Designing an antibody Fv against a helix-turn-helix regulator

The starting design is an antibody Fv that sits across helices and adjoining loops of a helix-turn-helix transcriptional regulator from a Candidatus Saccharibacteria bacterium. All structures and effects on binding here are computed from predictions of the interface, not measured.

Target sequence: MNKSIGKKLQQARQRKGLTQAEVAKRAGTNTNYYAKLERGEAVPSLKMLEKIVKALGVKSSDVLPF

Starting design: VH: QVQLVQSGAEVKKPGASVKVSCKASGYTSTGYNDVWVRQAPGQGLEWMGDLSFLLGLAFYSENFKGRVTMTRDTSTSTVYMELSSLRSEDTAVYYCARTPDSTFTPAHWGQGTLVTVSS VL: DIQMTQSPSSLSASVGDRVTITCQASQDVYNELSWYQQKPGKAPKLLIYYANRLADGVPSRFSGSGSGQDYTLTISSLQPEDFATYYCLQHLGQPETFGQGTKLEIK

This is the structural model for those sequences.
Amino acid sequence: MNKSIGKKLQQARQRKGLTQAEVAKRAGTNTNYYAKLERGEAVPSLKMLEKIVKALGVKSSDVLPF
Amino acid sequence: QVQLVQSGAEVKKPGASVKVSCKASGYTSTGYNDVWVRQAPGQGLEWMGDLSFLLGLAFYSENFKGRVTMTRDTSTSTVYMELSSLRSEDTAVYYCARTPDSTFTPAHWGQGTLVTVSS
Amino acid sequence: DIQMTQSPSSLSASVGDRVTITCQASQDVYNELSWYQQKPGKAPKLLIYYANRLADGVPSRFSGSGSGQDYTLTISSLQPEDFATYYCLQHLGQPETFGQGTKLEIK
Repeated sequence: MNKSIGKKLQQARQRKGLTQAEVAKRAGTNTNYYAKLERGEAVPSLKMLEKIVKALGVKSSDVLPF
Repeated sequence: QVQLVQSGAEVKKPGASVKVSCKASGYTSTGYNDVWVRQAPGQGLEWMGDLSFLLGLAFYSENFKGRVTMTRDTSTSTVYMELSSLRSEDTAVYYCARTPDSTFTPAHWGQGTLVTVSS
Repeated sequence: DIQMTQSPSSLSASVGDRVTITCQASQDVYNELSWYQQKPGKAPKLLIYYANRLADGVPSRFSGSGSGQDYTLTISSLQPEDFATYYCLQHLGQPETFGQGTKLEIK
């Protein structure tokens, strides 16, 4: 799950033309932490996922495997 | 101004199920994350799981081994937590809480529902 | 899972004292940490979110500080109504986890 979500987050970010730092700033989270999420190295809480989905301006279906 | 009102206390036998309701009033339900937390007598707080309206997902603590289910009825602004295959160690006060978008932190709490599991 | 360890487990203090309670995470939680007050028979009440932000309606004698793995709740001048148990909660990782609690008794 984490690896699949991380790749979808990366793809969504790249389609929006945003850097990892820009997404982290919009989400109110740390850039290094966000980078870990994209690499599948962290298991985010649902609250953290909500912050990031809102920061990317995408639908949850765009980044979640379900 | 958000109020969360939970269903009343319940007494259950081992092996039964309990379904606790949590009704929100004085607030719109969009963008919220609903959390359930329990507290056994004399013990600390235990996170059980949460339900994200935005993401359409729930996550449950592995400590419950699939015995917990959380659902939402938007037409009545009510969230439910159902715990099955009850054991005596499930005796606790069960709290619902709601996380507003502004803090992303459980800020509105229900009054608690005592569930007693006894033979 | 991210473990949250609070210190001390309990303490006694007098009205007017400065009280500090600490919470150590097993890994960096990037300020995704909150503090709660719970009085006997009552639901928890949010005091501090995002490590150092005061929740609405909470007296300014409460403050939060820290970063990384180490976080502190401070009550600058203890009042009789501050008798309670205090918990930290991390919101970074799944599952979210509480500290074990700190019971504060007023002498």

Binder residues carry the prefix VH or VL and are numbered sequentially along each chain; unprefixed residues belong to the target. In CDR-H2, VH L55, VH L57 and VH F59 cover a hydrophobic patch that includes target L46, L49 and L64. Target K47 forms salt bridges with VH D50 and VL E96. The CDR-L3 backbone hydrogen-bonds to target V43 and S45, while VL Y30 rests against target N30 and Y33. Each design is compared with the parent sequence, meaning the best one so far.

Against the target, the VL H91I form is predicted to perform better than the starting design. This CDR-L3 residue keeps its backbone hydrogen bond to target S45 and now also lies against K47. The nonpolar isoleucine may suit the hydrocarbon stem of that lysine. The mutation is carried forward.

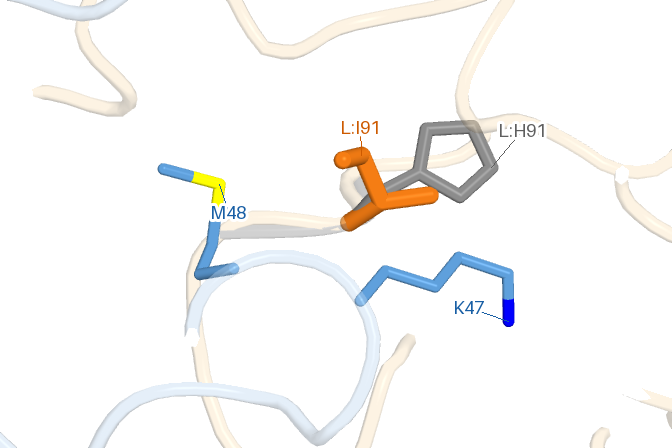
VL H91I beside target K47 and M48, with the old side chain gray, the new one orange and target residues blue. These views use one predicted model apiece and draw its polar contacts as dashes; the text goes by what most predictions agree on, which may be fewer bonds.

With VL Y30N + VL E96D, the binder is expected to bind less avidly. In CDR-L1, asparagine trades the tyrosine's packing and its hydrogen bond to target K36 for hydrogen bonds to T29 and N30. In CDR-L3, the shorter aspartate keeps the salt bridge to target K47 but loses its packing, and VH N33 also lets go of that lysine. Either mutation could be responsible.

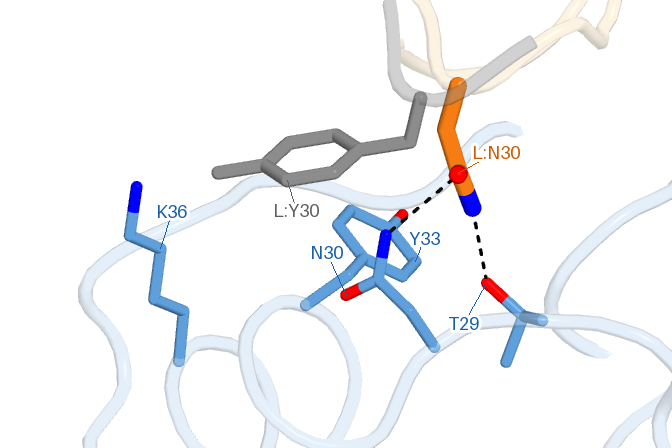
VL Y30N with target T29, N30, Y33 and K36.

The VL Y30R variant's modelled grip on the target is far looser than before. A flexible cation replaces the ring that lay against target N30 and Y33. Repulsion from target K36 is conceivable, but the variant cannot be placed reliably enough to tell.

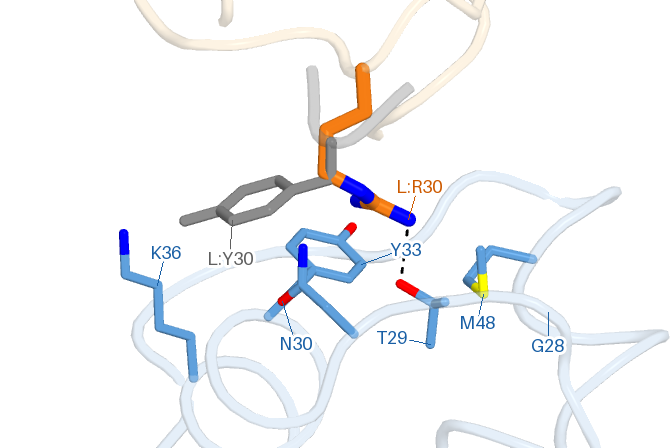
VL Y30R with target N30, Y33 and K36.

If VL Q94K is made, predicted binding is much poorer. The glutamine in CDR-L3 bonds to target V43 backbone to backbone, as lysine could in principle do too. Added positive charge may be unwelcome on this lysine-rich target, although the pose is too uncertain to supply an explanation.

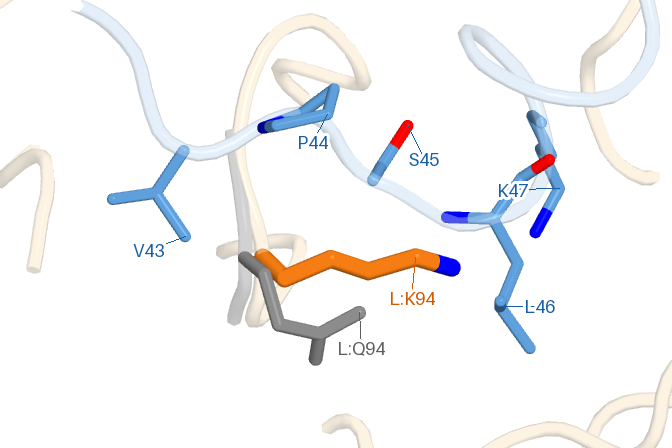
VL Q94K, laid onto the parent's pose, with target V43 through K47.

The VH A58F form performs on a par with the parent sequence in the prediction. Alanine at this CDR-H2 position only grazes target L46, and phenylalanine finds no lasting contact, so the extra hydrophobic surface apparently goes unused. Alanine stays.

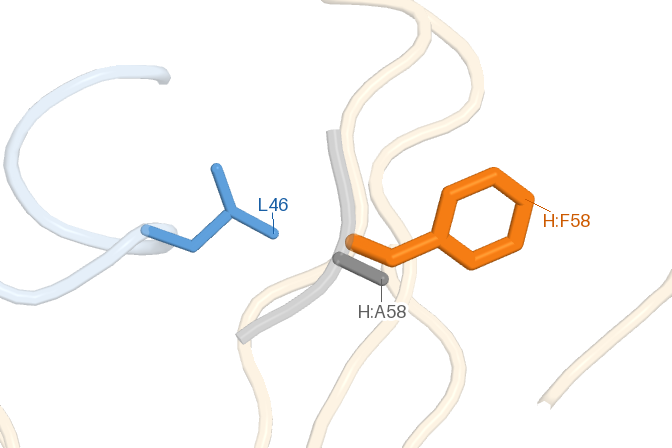
VH A58F with target L46.

With VL G93S + VL Q94A, the binder is predicted to bind more avidly. In CDR-L3, glycine merely skimmed target V43 to S45, whereas serine hydrogen-bonds to Y33, and alanine preserves the backbone bond to V43. Elsewhere, target K47 leaves VH N33 and VH D50 for a salt bridge with VH D101, which also comes near the like-charged E50, and VH L55 reaches target S60. The new hydrogen bond plausibly helps, but the credit cannot be divided. Both mutations join the parent sequence.

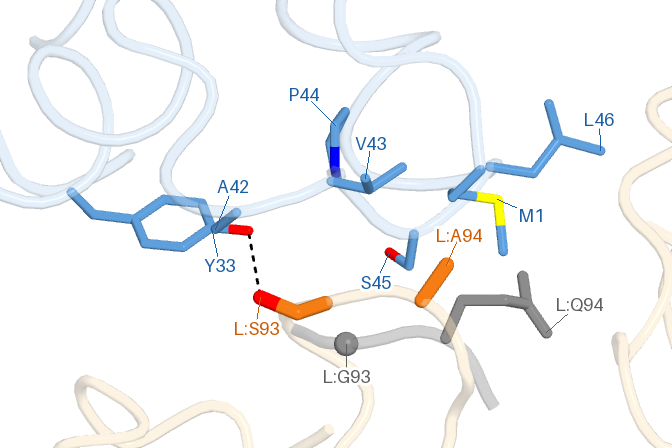
VL G93S + VL Q94A with target Y33, V43, P44 and S45.

The VL E32Y variant's computed grip is no tighter or looser than before. In the parent, this CDR-L1 glutamate hardly reaches target M48 and K51. Tyrosine lies against M48 and hydrogen-bonds to K51 and the G28 backbone. These contacts bring no clear gain, perhaps because they only repay the cost of removing water from polar groups, and the mutation is not kept.

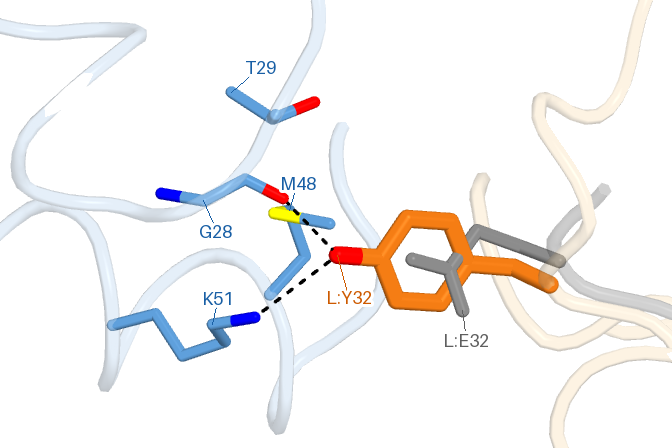
VL E32Y with target G28, M48 and K51.

If VH P100V is made, binding is expected to be poorer. The proline only brushes target K47, and valine has no stable contact, but farther along CDR-H3, VH F104 loses touch with target M48. Proline restricts the backbone, so its value may lie in shaping the loop.

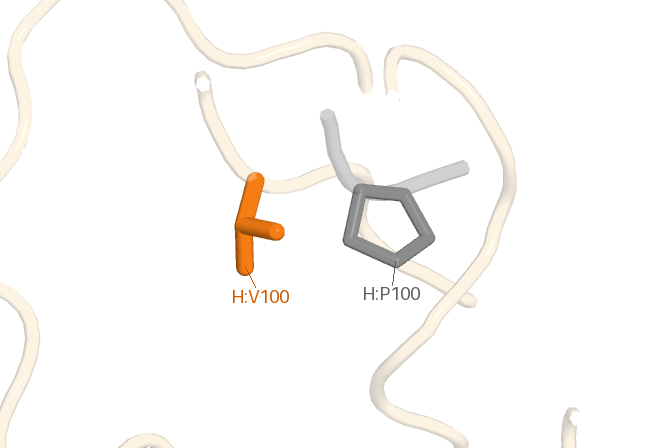
VH P100V, with no target residue near enough to be drawn.

Against the target, the VH N33D + VL E32Y form is predicted to roughly match the parent sequence. The tyrosine repeats its contacts with target G28, M48 and K51. In CDR-H1, aspartate replaces a loosely engaged asparagine and puts negative charge near target E50. Since the tyrosine alone is neutral, this charge appears to cost little. Neither mutation is adopted.

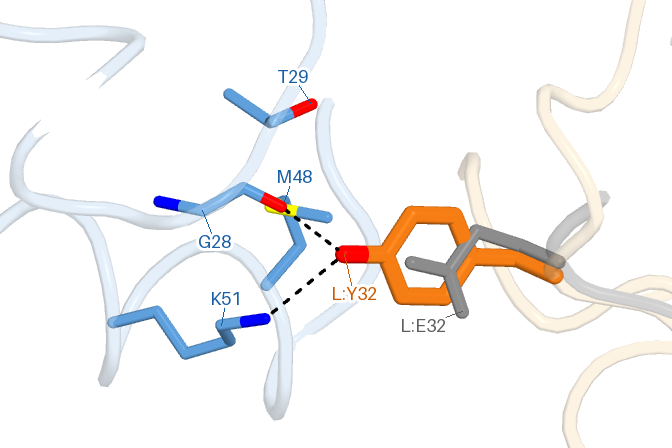
VL E32Y with target G28, T29, M48 and K51.

With VH F104H, the modelled binder binds much as before. Phenylalanine in CDR-H3 lies across target K47, M48 and K51, and histidine retains the contacts with the lysines. A smaller, more polar ring seems sufficient, but offers no advantage, so phenylalanine remains.

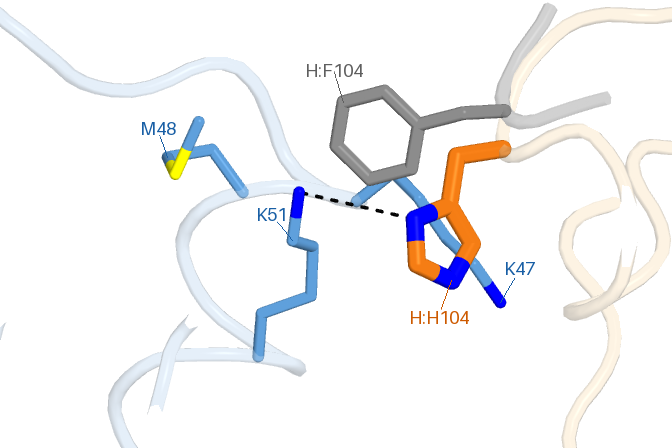
VH F104H with target K47, M48 and K51.

The VH F59R + VL Y30T variant's predicted grip is far looser. Arginine still meets target L46 and bonds to the P44 backbone, but gives up the phenylalanine's contact with S45. Threonine loses the tyrosine's hold on target Y33 and scarcely reaches N30. A new hydrogen bond from VL Y50 to target G28 does not compensate. Removing either aromatic ring could account for the decline.

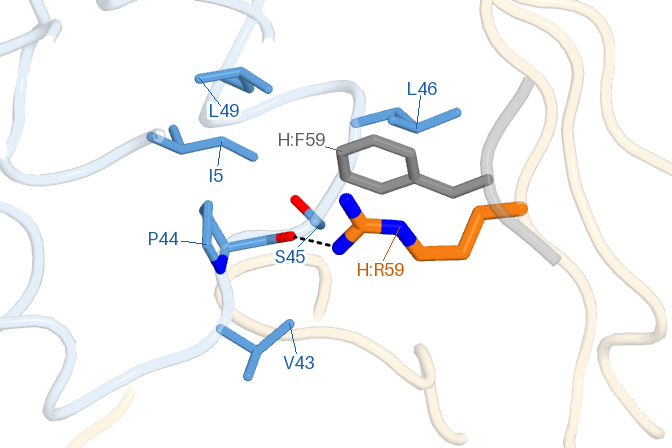
VH F59R with target P44, S45 and L46.

If VH G31N + VH S52G is made, computed binding is poorer. Asparagine in CDR-H1 loses the glycine's backbone hydrogen bond to target K47. In CDR-H2, removing the serine side chain takes away a hydrogen bond to target E50 and most of the contact with L46. Both losses are plausible causes.

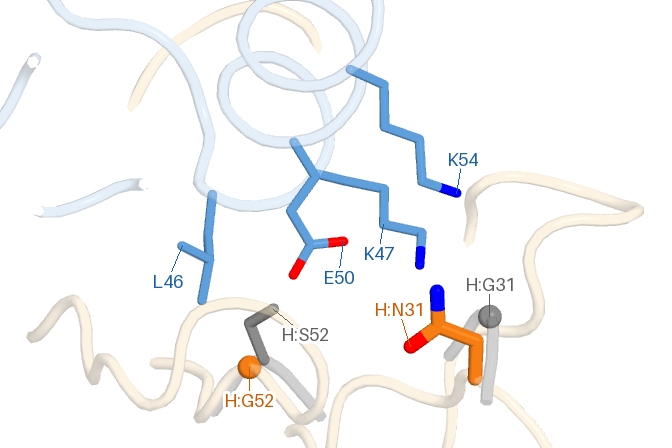
VH G31N + VH S52G with target L46, K47, E50 and K54.

The VH F59Y + VL I91V form is predicted to perform worse than the parent sequence. Tyrosine stays against target L46 but leaves S45, while valine keeps the backbone bond to S45 and touches K47. That lysine switches from VH D101 back to VH N33 and VH D50. Even an added hydroxyl and a slightly shorter side chain can thus accompany a wider rearrangement, though which mutation matters is unresolved.

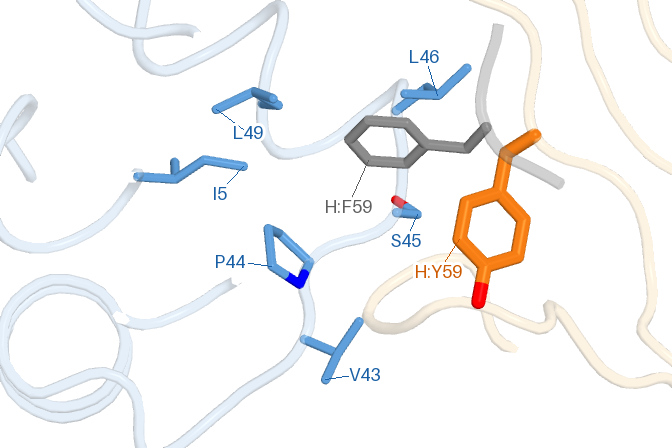
VH F59Y with target P44, S45, L46 and L49.

With VH N33Y, the binder is expected to bind far less avidly. Where asparagine made only glancing contact, tyrosine presses against target L46, K47 and E50 and bonds to the K47 backbone. However, VH D101 loses its salt bridge to K47, and VH F104 exchanges target M48 for E50. The large ring probably crowds a site that accommodates the smaller asparagine or aspartate.

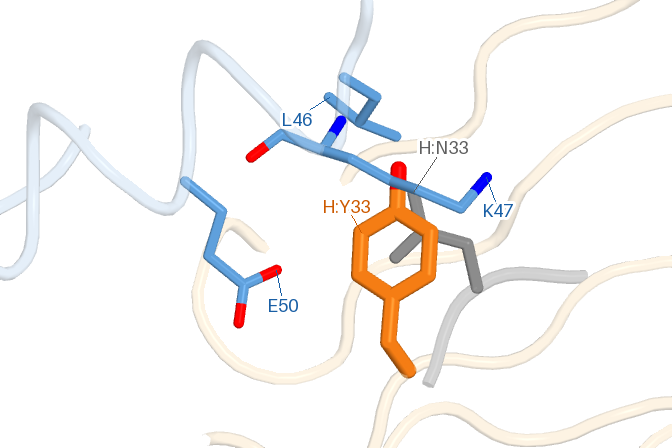
VH N33Y with target L46, K47 and E50.

The VH L54F variant's modelled grip is about the same as before. Both side chains lie against target E50 and K54, and neighboring VH L55 gains contact with L46. Either nonpolar group seems able to cover the stems of these charged residues. Leucine is retained.

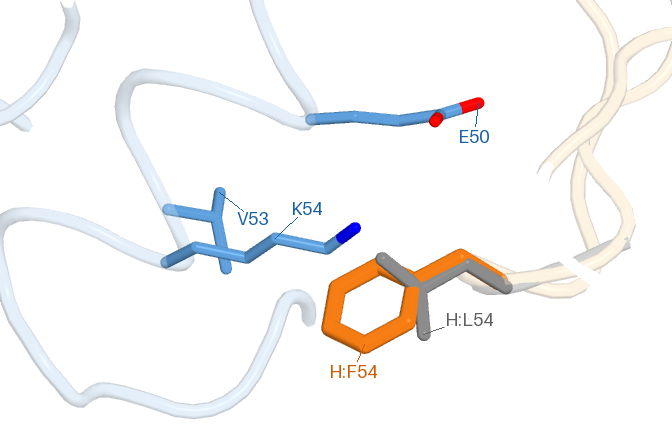
VH L54F with target E50, V53 and K54.

If VL Y30I is made, predicted binding is comparable. Isoleucine rests against target N30 and Y33 just as tyrosine does. Alongside the poorer designs containing asparagine, arginine or threonine here, this suggests that nonpolar bulk matters more than the ring or its hydroxyl. The parent sequence is unchanged.

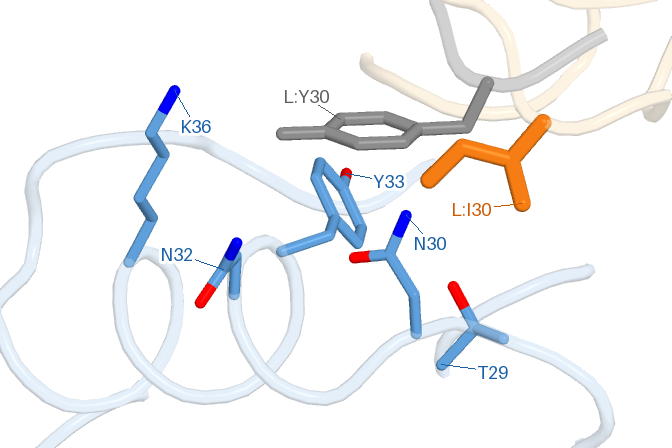
VL Y30I with target N30, Y33 and K36.

Against the target, the VH G31K + VL S93G form is computed to perform worse than the parent sequence. Lysine forfeits the backbone hydrogen bond to target K47 and finds no steady partner, while the return to glycine in CDR-L3 removes the bond to target Y33. This fits a useful role for VL S93 without isolating it.

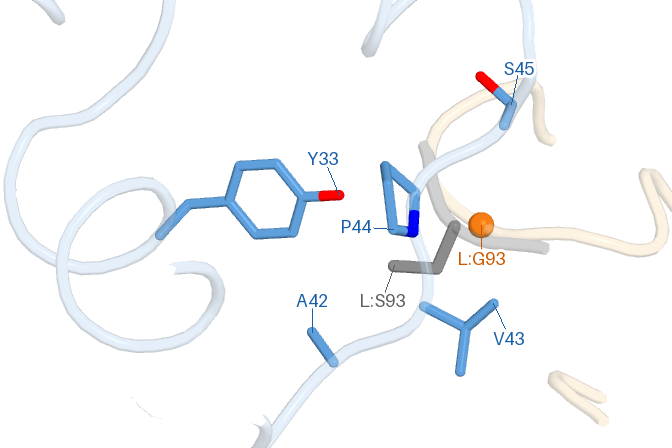
VL S93G with target Y33, V43, P44 and S45.

With VH S52F + VH P100N, the binder is predicted to bind much less avidly. Phenylalanine still touches target L46 but cannot make the serine's hydrogen bond to E50. Nearby, VH L54 comes away from target E50 and K54, and VH L55 from L49, as though the added bulk displaces CDR-H2. Asparagine loses the proline's light contact with target K47 and may also loosen CDR-H3, so both mutations could contribute.

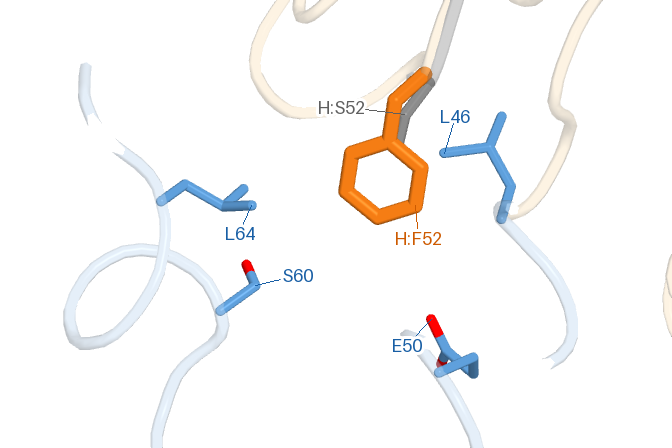
VH S52F, with the old binder laid onto the new pose, beside target L46, E50, S60 and L64.

The best design overall is VL H91I + VL G93S + VL Q94A, with all its mutations in CDR-L3. Its interface is modelled with confidence, and its predicted binding is far better than that of the starting design.

Final design: VH: QVQLVQSGAEVKKPGASVKVSCKASGYTSTGYNDVWVRQAPGQGLEWMGDLSFLLGLAFYSENFKGRVTMTRDTSTSTVYMELSSLRSEDTAVYYCARTPDSTFTPAHWGQGTLVTVSS VL: DIQMTQSPSSLSASVGDRVTITCQASQDVYNELSWYQQKPGKAPKLLIYYANRLADGVPSRFSGSGSGQDYTLTISSLQPEDFATYYCLQILSAPETFGQGTKLEIK

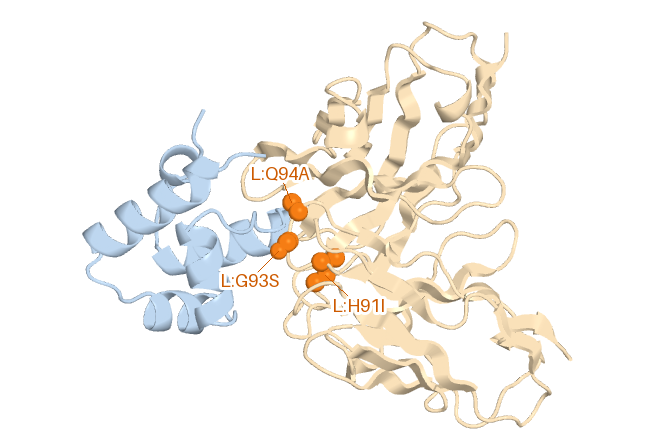
The final complex, with the target pale blue, the binder pale orange and side chains that differ from the start as orange spheres.

The predictions favor a binder whose CDR-L3 backbone hydrogen-bonds to target V43 and S45, with nonpolar VL I91 and the small pair VL S93 and VL A94, the serine bonding to target Y33. Beside them, VL position 30 does best with tyrosine or isoleucine to cover target N30 and Y33.

On the heavy chain, they favor hydrophobic VH L55, VH L57 and VH F59 over the patch around target L46, and small, polar VH S52 facing E50. Target K47 is held by the backbone of VH G31, the acid of VH D101 and a ring at VH position 104, with VH P100 probably supporting the loop. The predictions argue against positive charge at VL positions 30 and 94, a bulky ring at VH position 33 and probably 52, and loss of the proline at VH position 100. They also give little reason to add contacts at the expense of those already in place.